# Shaping a minibinder for bacterial tRNA-specific adenosine deaminase

Target sequence: MTEALRQARRAYAAAEVPVGAVVVRDGRVIGRAFNQVELLKDATAHAEMLALTQAQAAVGDWRLNDCTLYVTKEPCPMCAGAIVHARVGRVVFGANDPRAGAAGGVLNLLQFPTLNHRCQITAGVRQADCAGLLRQFFAEQRTRPRRADATCP

Starting binder sequence: GFTPAEERLLARLNRAMDRLVDRYRIASVDDPQHPNYDPDDPNDIRYVRLAAAYDALFDRAIRRR

Here is the predicted structure of the unmutated complex.
């Protein structure tokens, strides 16, 4: 989680929603990204999506069965679907998302019974730090004008 | 924002941490369930120290506003 938080702080510094993600295989980081929705002008440019793409390229395969994904915020439904498609072995997340989270928040797509893959889930790792960074970012945005559609989950 | 001095220090800390991440098995240092978890690994200890310095500087800088 520490490296994912470092990526989330990079997003914060870039005025992006501070979500970071890393993919780890055999103790090595093989994908790392932060949220870039505003930078890339791409509503799907979530930290998880970018990290998964990097990891698949590093492995040379779309399957990530032996990988752990660390993400500072509970995956949204889009990212949860992508994580299942990539066959990610384990997902570790920090902050819960009771409004849009798809790893136990509003629903659980990562372990949905009728899908052909189920991920292991570990919730709440560095939760206070992950949630604190998100709260501080949105508090700062409330004191300044912001684009209404800039927010990832 | 960050002051120019803060930006330089954050960038230096990031480069040092990137080198460790790229070269070593720095398993999730805060994930005991990970197969490569080793809190006594010298590279994990070095990484955690750099991360703590980065976090402290970052948090101090953003709270000044």
């Amino acid at each position: 989680m520490t490296e994912a938080l470092r990526q989330a702080r990079r997003a914060y510094a870039a005025a992006e929603v501070p979500v970071g993600a890393v993919v780890v295989r055999d103790g090595r980081v093989i994908g790392r990204a932060f949220n870039q929705v505003e930078l890339l002008k791409d509503a799907t440019a979530h930290a998880e999506m970018l990290a998964l793409t990097q990891a698949q390229a590093a492995v040379g395969d779309w399957r990530l069965n032996d990988c752990t994904l660390y993400v500072t915020k509970e995956p949204c439904p889009m990212c949860a679907g992508a994580i299942v498609h990539a066959r990610v072995g384990r997902v570790v997340f920090g902050a819960n998302d009771p409004r849009a989270g798809a790893a136990g928040g509003v629903l659980n797509l990562l372990q949905f019974p009728t899908l052909n893959h189920r991920c292991q889930i570990t919730a709440g790792v560095r939760q206070a730090d992950c949630a604190g960074l998100l709260r501080q970012f949105f508090a700062e945005q409330r004191t300044r004008p912001r684009r209404a559609d800039a927010t990832c989950p | 924002g960050f002051t120019p001095a803060e930006e330089r220090l954050l960038a230096r800390l990031n480069r040092a941490m990137d080198r460790l991440v790229d070269r070593y098995r720095i398993a999730s240092v805060d994930d005991p369930q990970h197969p490569n978890y080793d809190p006594d690994d010298p590279n994990d200890i070095r990484y955690v120290r750099l991360a703590a310095a980065y976090d402290a500087l970052f948090d101090r800088a953003i709270r000044r506003r």

The target is a bacterial tRNA-specific adenosine deaminase, or possibly one domain of it. The site combines a helix rich in arginine (target R6, R9 and R10), a loop around target G27, and strands carrying target R32, Y70 and R90. The 65-residue binder meets this surface with two helices and the long loop between them.

All structures here are computed models, and every binding outcome is a prediction drawn from them, not a measurement. Each trial modifies the best design so far and is compared with it.

## The long loop and its flanking helices

What happens when loop substitution Y24D joins Y47L and A51P in helix 2? Predicted affinity is far lower, and no reliable bound arrangement emerges. Leucine cannot reproduce binder Y47's hydrogen bond to target E3, and proline may disrupt the helix, but the effects cannot be separated.

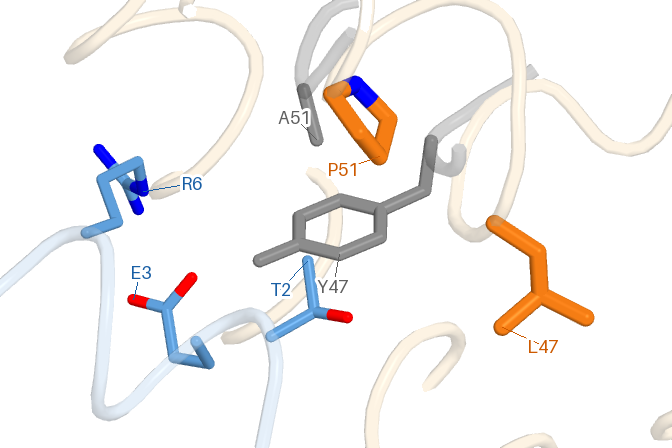
Y47L and A51P overlaid on the earlier pose near target T2, E3 and R6, with old side chains gray, new ones orange and target residues blue. Each close-up shows one of several predicted models, with close polar atoms joined by dashes; only those that persist from model to model count as bonds in the text.

How does R23M, at the end of helix 1, fare? The calculation disfavors it. The backbone hydrogen bond to target R28 survives, so the contacts do not explain the decline.

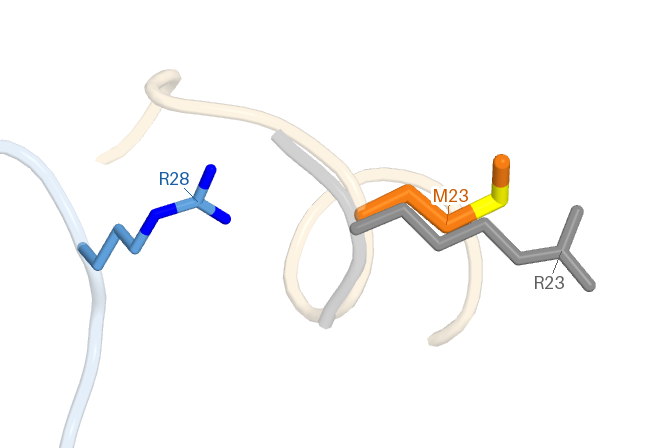
R23M beside target R28.

What does D31H do in the loop? It is predicted to bind worse. Aspartate forms a salt bridge with target R90 and both touches and hydrogen-bonds to target Y70. Histidine keeps none of this, and nearby links to target D26 and G27 disappear, suggesting that the carboxylate helps position the loop.

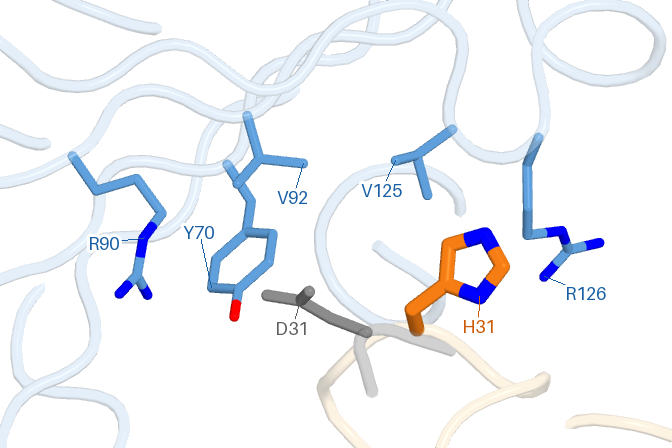
D31H with target Y70, R90, V92 and R126.

And Y47E, in helix 2? This is computed to be strongly unfavorable. Contact with target T2 remains, but the hydrogen bond to target E3 gives way to a probably repulsive pairing of negative charges. Binder D18 also loses its salt bridge to target R10.

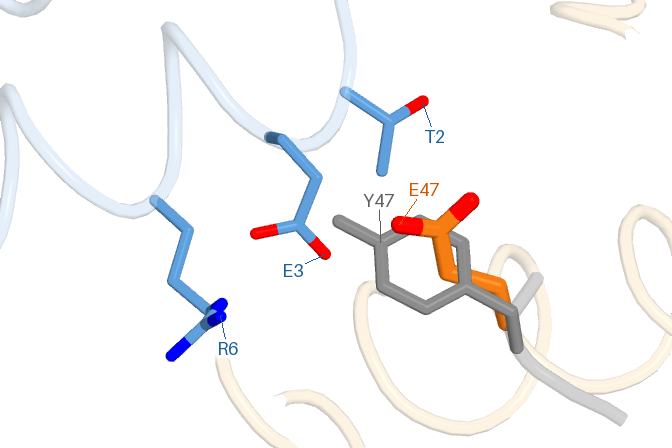
Y47E near target T2, E3 and R6.

What comes of lengthening a helix 2 acid with D55E? Predicted affinity is higher, and the substitution is carried forward. Both acids rest against target R9 and pair with target R9 and R126, while binder F2 loses contact with target A13. The longer reach may improve salt-bridge geometry, though no new contact accounts for the gain.

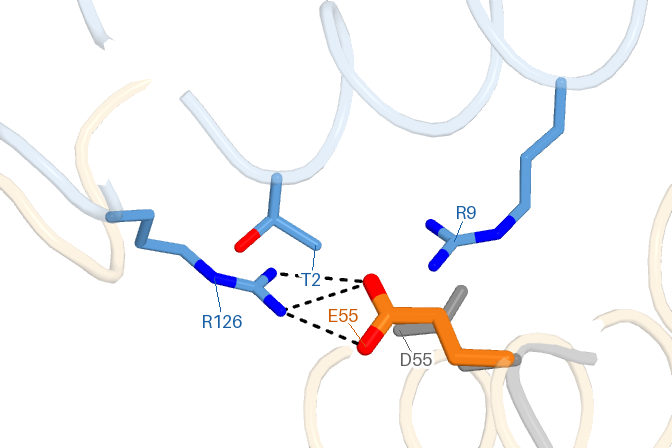
D55E with target T2, R9 and R126.

Does removing a loop methyl group through A27G matter? The calculation favors it, so it joins the best design so far. The backbone hydrogen bond to the target's own G27 persists, while contact with target V24 goes. Glycine may let the loop adopt its bound shape with less strain.

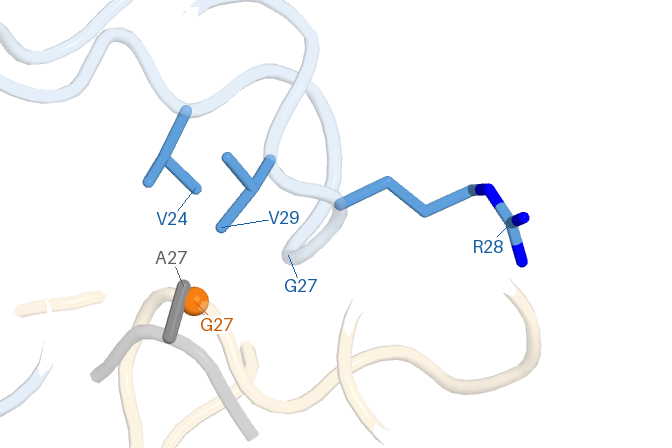
Binder A27G beside target V24, G27, R28 and V29.

## The loop and the edges of the interface

What if loop substitutions G27Y and D30T accompany R65H at the C-terminus? The combination is predicted to bind worse. Tyrosine adds hydrogen bonds to target D26, but threonine gives up aspartate's bonds to target M1 and T2 in exchange for contacts with target V24 and Y70. Binder D31 loses target Y70, and the terminal salt bridge to target E140 vanishes. The new contacts apparently fail to compensate.

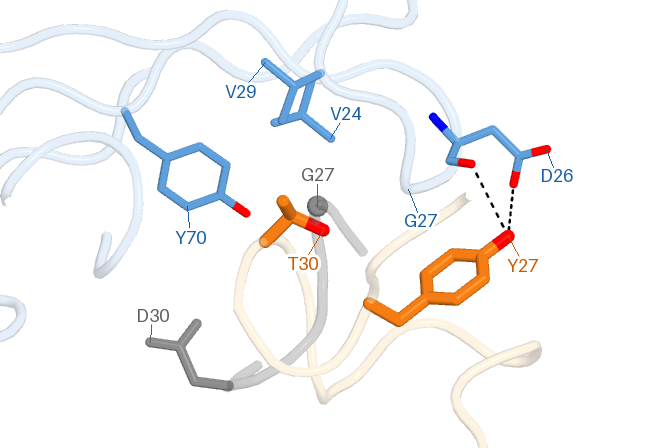
D30T and G27Y near target V24, D26, G27 and Y70, with the old binder overlaid on the new pose.

How does helix 1 take an added charge, N14E? Predicted affinity is about the same, so asparagine stays. Hydrogen bonds to target R6 become salt bridges with target R6 and R10. The cost of stripping water from the charges may offset their attraction.

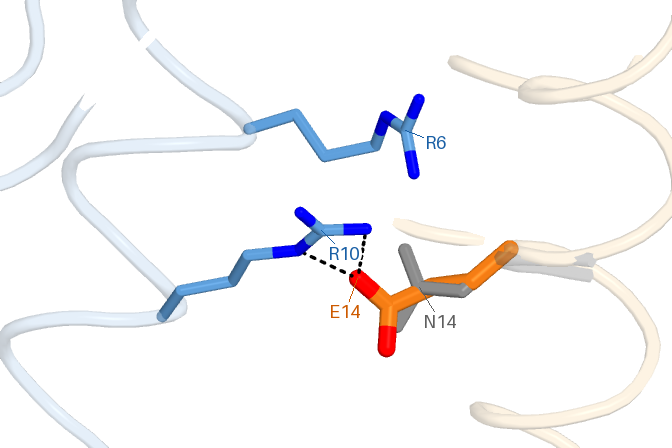
N14E facing target R6 and R10.

What about R65H alone? The calculation finds little difference, and arginine is retained. The salt bridge to target E140 is lost, which suggests that it contributes little and that the earlier combination suffered mainly from its loop substitutions.

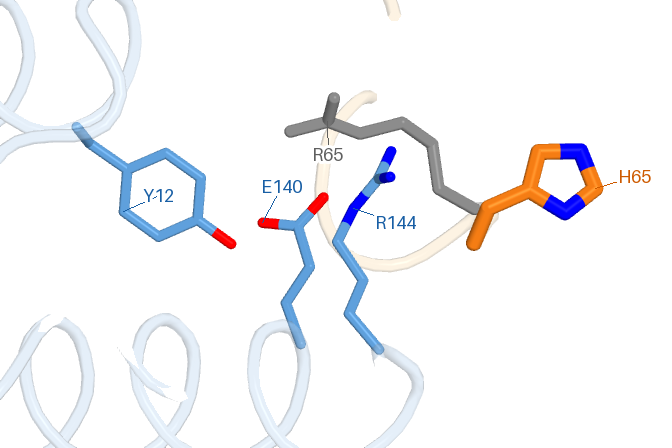
R65H with target Y12, E140 and R144.

Where do D30W, D31R and N36R take the loop? Predicted affinity drops sharply. Tryptophan only grazes target Y70, and neither arginine finds a lasting partner, so these positions give up their polar bonds to target M1, T2, G27, Y70 and R90. Added bulk and a reversed charge near target R90 are both plausible causes.

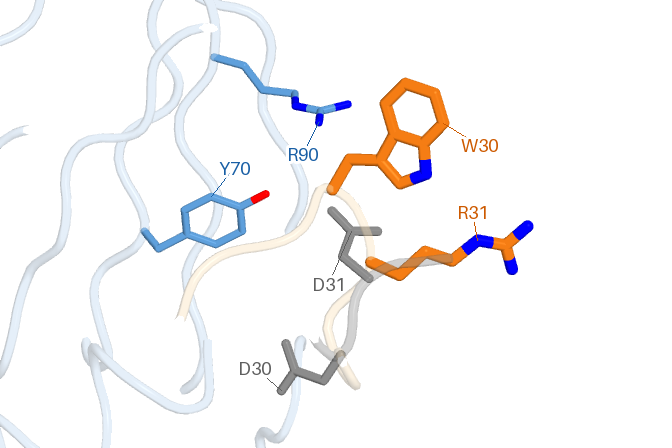
D30W and D31R near target Y70 and R90, with the old binder overlaid on the new pose.

What follows from R23H in helix 1, S28A in the loop and D44A in helix 2? The set is computed to be favorable, and all three are kept. Histidine preserves the backbone bond to target R28, binder A28 only brushes the surface, and position 44 has no stable contact before or after. Elsewhere, binder F58 gains target A13 and binder D22 loses a backbone bond to target R28. These shifts offer no clear explanation, and no single substitution can be credited.

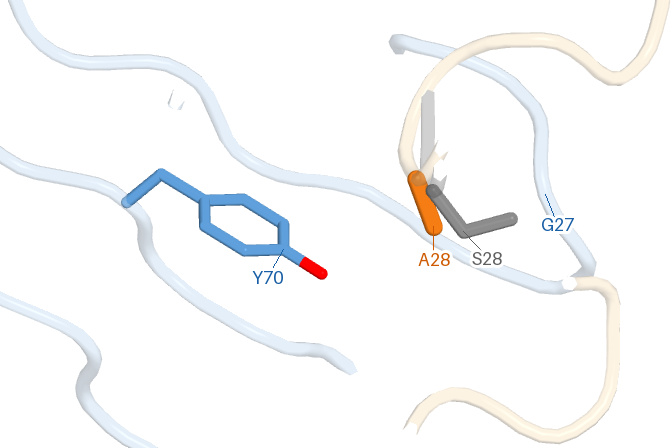
S28A near target G27 and Y70.

## The helical faces and neighboring loop positions

How do E7L and N14E in helix 1 combine with V48L in helix 2? Predicted binding is essentially unchanged, and none is adopted. Binder E14 again pairs with target R6 and R10, binder L48 reaches target T2, and binder L7 finds no partner. The terminal bridge to target E140 drops out. Extra contacts alone do not guarantee a better prediction.

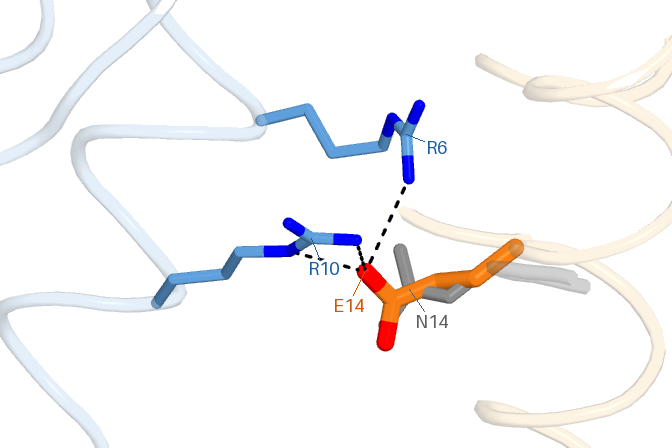
N14E alongside target R6 and R10.

What is the effect of Y24A in the loop, F58I in helix 2 and terminal R65E? Together they are disfavored by the calculation. Isoleucine still meets target R9 but misses target Y12 and A13, which the broader ring covers. Binder E55 loses its hold on target R9, and binder E65 brings a like charge near target E140. Any of these could contribute, although position 24 remains at the fringe.

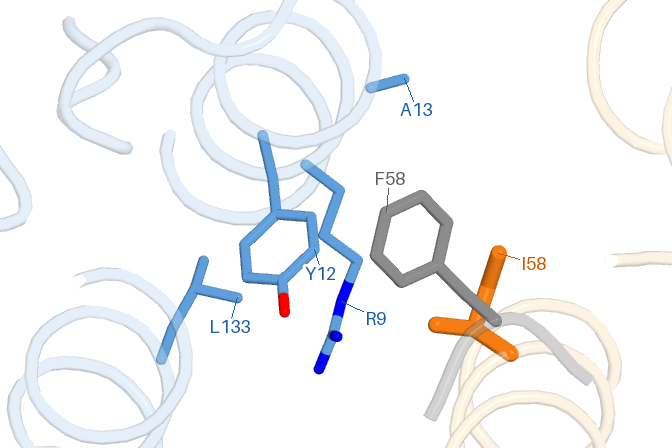
F58I with target R9, Y12, A13 and L133.

Suppose D18N in helix 1 comes with R25L and D30H in the loop? The variant is predicted to bind far worse, with no dependable placement on the target. Asparagine lacks the charge that pairs binder D18 with target R6, R10 and R32. That loss may matter, but the loop residues meeting target G27, R28, M1 and T2 change too.

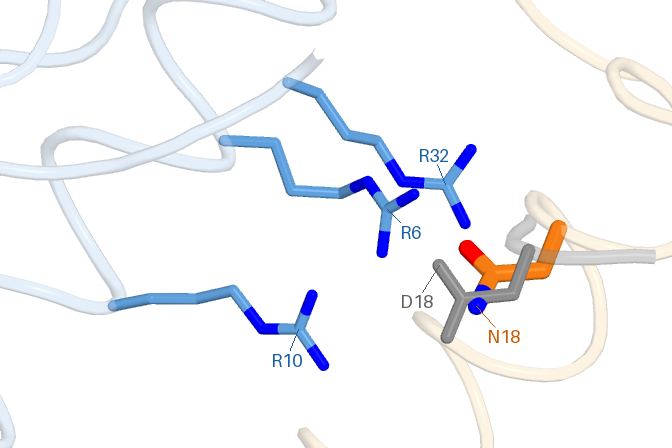
D18N overlaid on the earlier pose near target R6, R10 and R32.

How does V29Y in the loop fare with Y47T and F58Y in helix 2? The calculation strongly disfavors the trio. Binder Y29 takes over contacts with target T2 and E3 as the shorter T47 largely withdraws. Binder Y58 gains a hydrogen bond to the backbone of target R9 but loses target A13. These exchanges do not readily explain so large a decline.

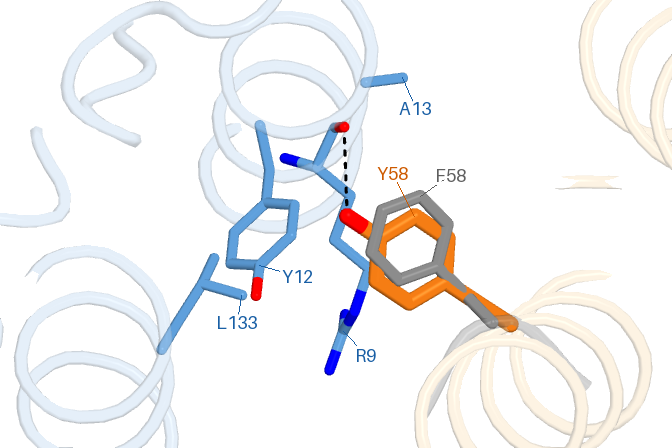
F58Y with target R9, Y12, A13 and L133.

Does deleting a helix 2 hydroxyl with Y54F change anything? Predicted affinity holds roughly level, and tyrosine stays. Either ring lies against target R6 and R9, so the hydroxyl appears dispensable.

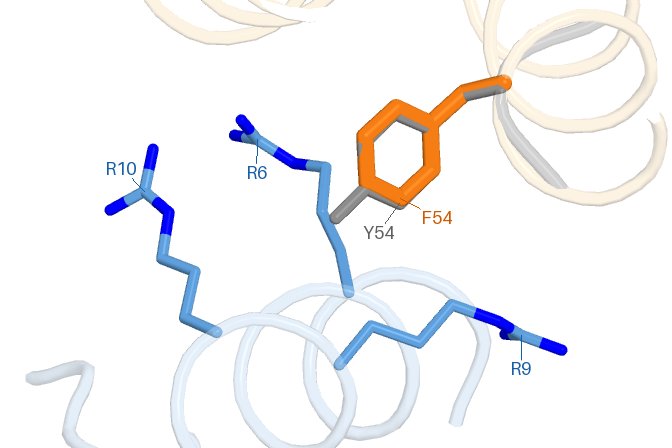
Y54F beside target R6, R9 and R10.

What does D18V do on its own in helix 1? It is computed to be highly unfavorable, and the binder can no longer be placed with confidence. Nonpolar valine cannot pair with target R6, R10 and R32, and its branching suits helices poorly. Lost charge is a likely explanation that also fits the variant containing D18N.

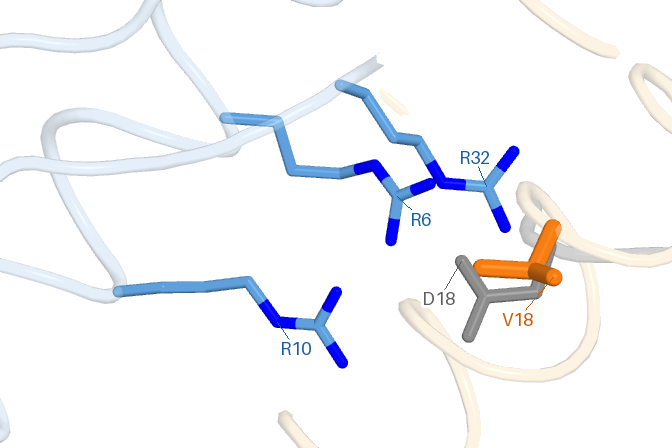
D18V overlaid on the earlier pose near target R6, R10 and R32.

## The whole interface

The best design overall carries R23H, A27G, S28A, D44A and D55E. It is predicted to bind far better than the start, and its interface is modeled with confidence.

Final binder sequence: GFTPAEERLLARLNRAMDRLVDHYRIGAVDDPQHPNYDPDDPNAIRYVRLAAAYEALFDRAIRRR

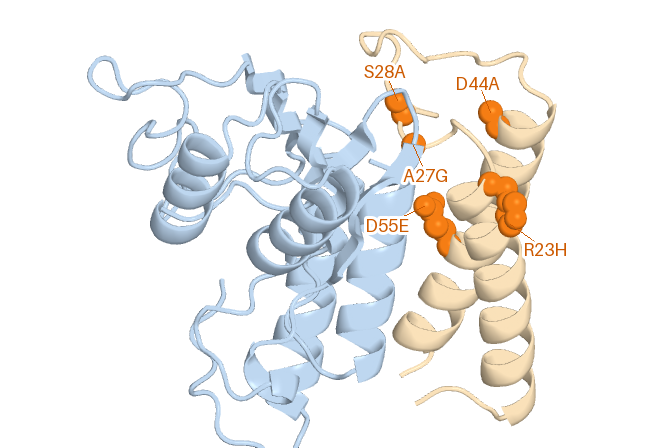
The final complex, with the target pale blue, the binder pale orange and side chains that differ from the start as orange spheres.

The predictions favor well-placed acids facing this target's arginines: binder D18 among target R6, R10 and R32, binder D31 at target R90, and glutamate over aspartate at binder position 55, by target R9 and R126. Salt bridges from binder positions 14 and 65 appear optional.

In the binder's loop, they favor glycine at 27 and, on evidence from combined substitutions only, aspartate at 30 against the target's N-terminus. Along helix 2, they favor keeping Y47, accept tyrosine or phenylalanine at 54, and lean toward F58, although that position is never changed alone.

The changes to avoid, by these predictions, are removing the charge at binder position 18 or 31, placing an acid at 47 beside target E3, putting methionine at 23, and crowding the loop's small polar positions with bulky or positive side chains.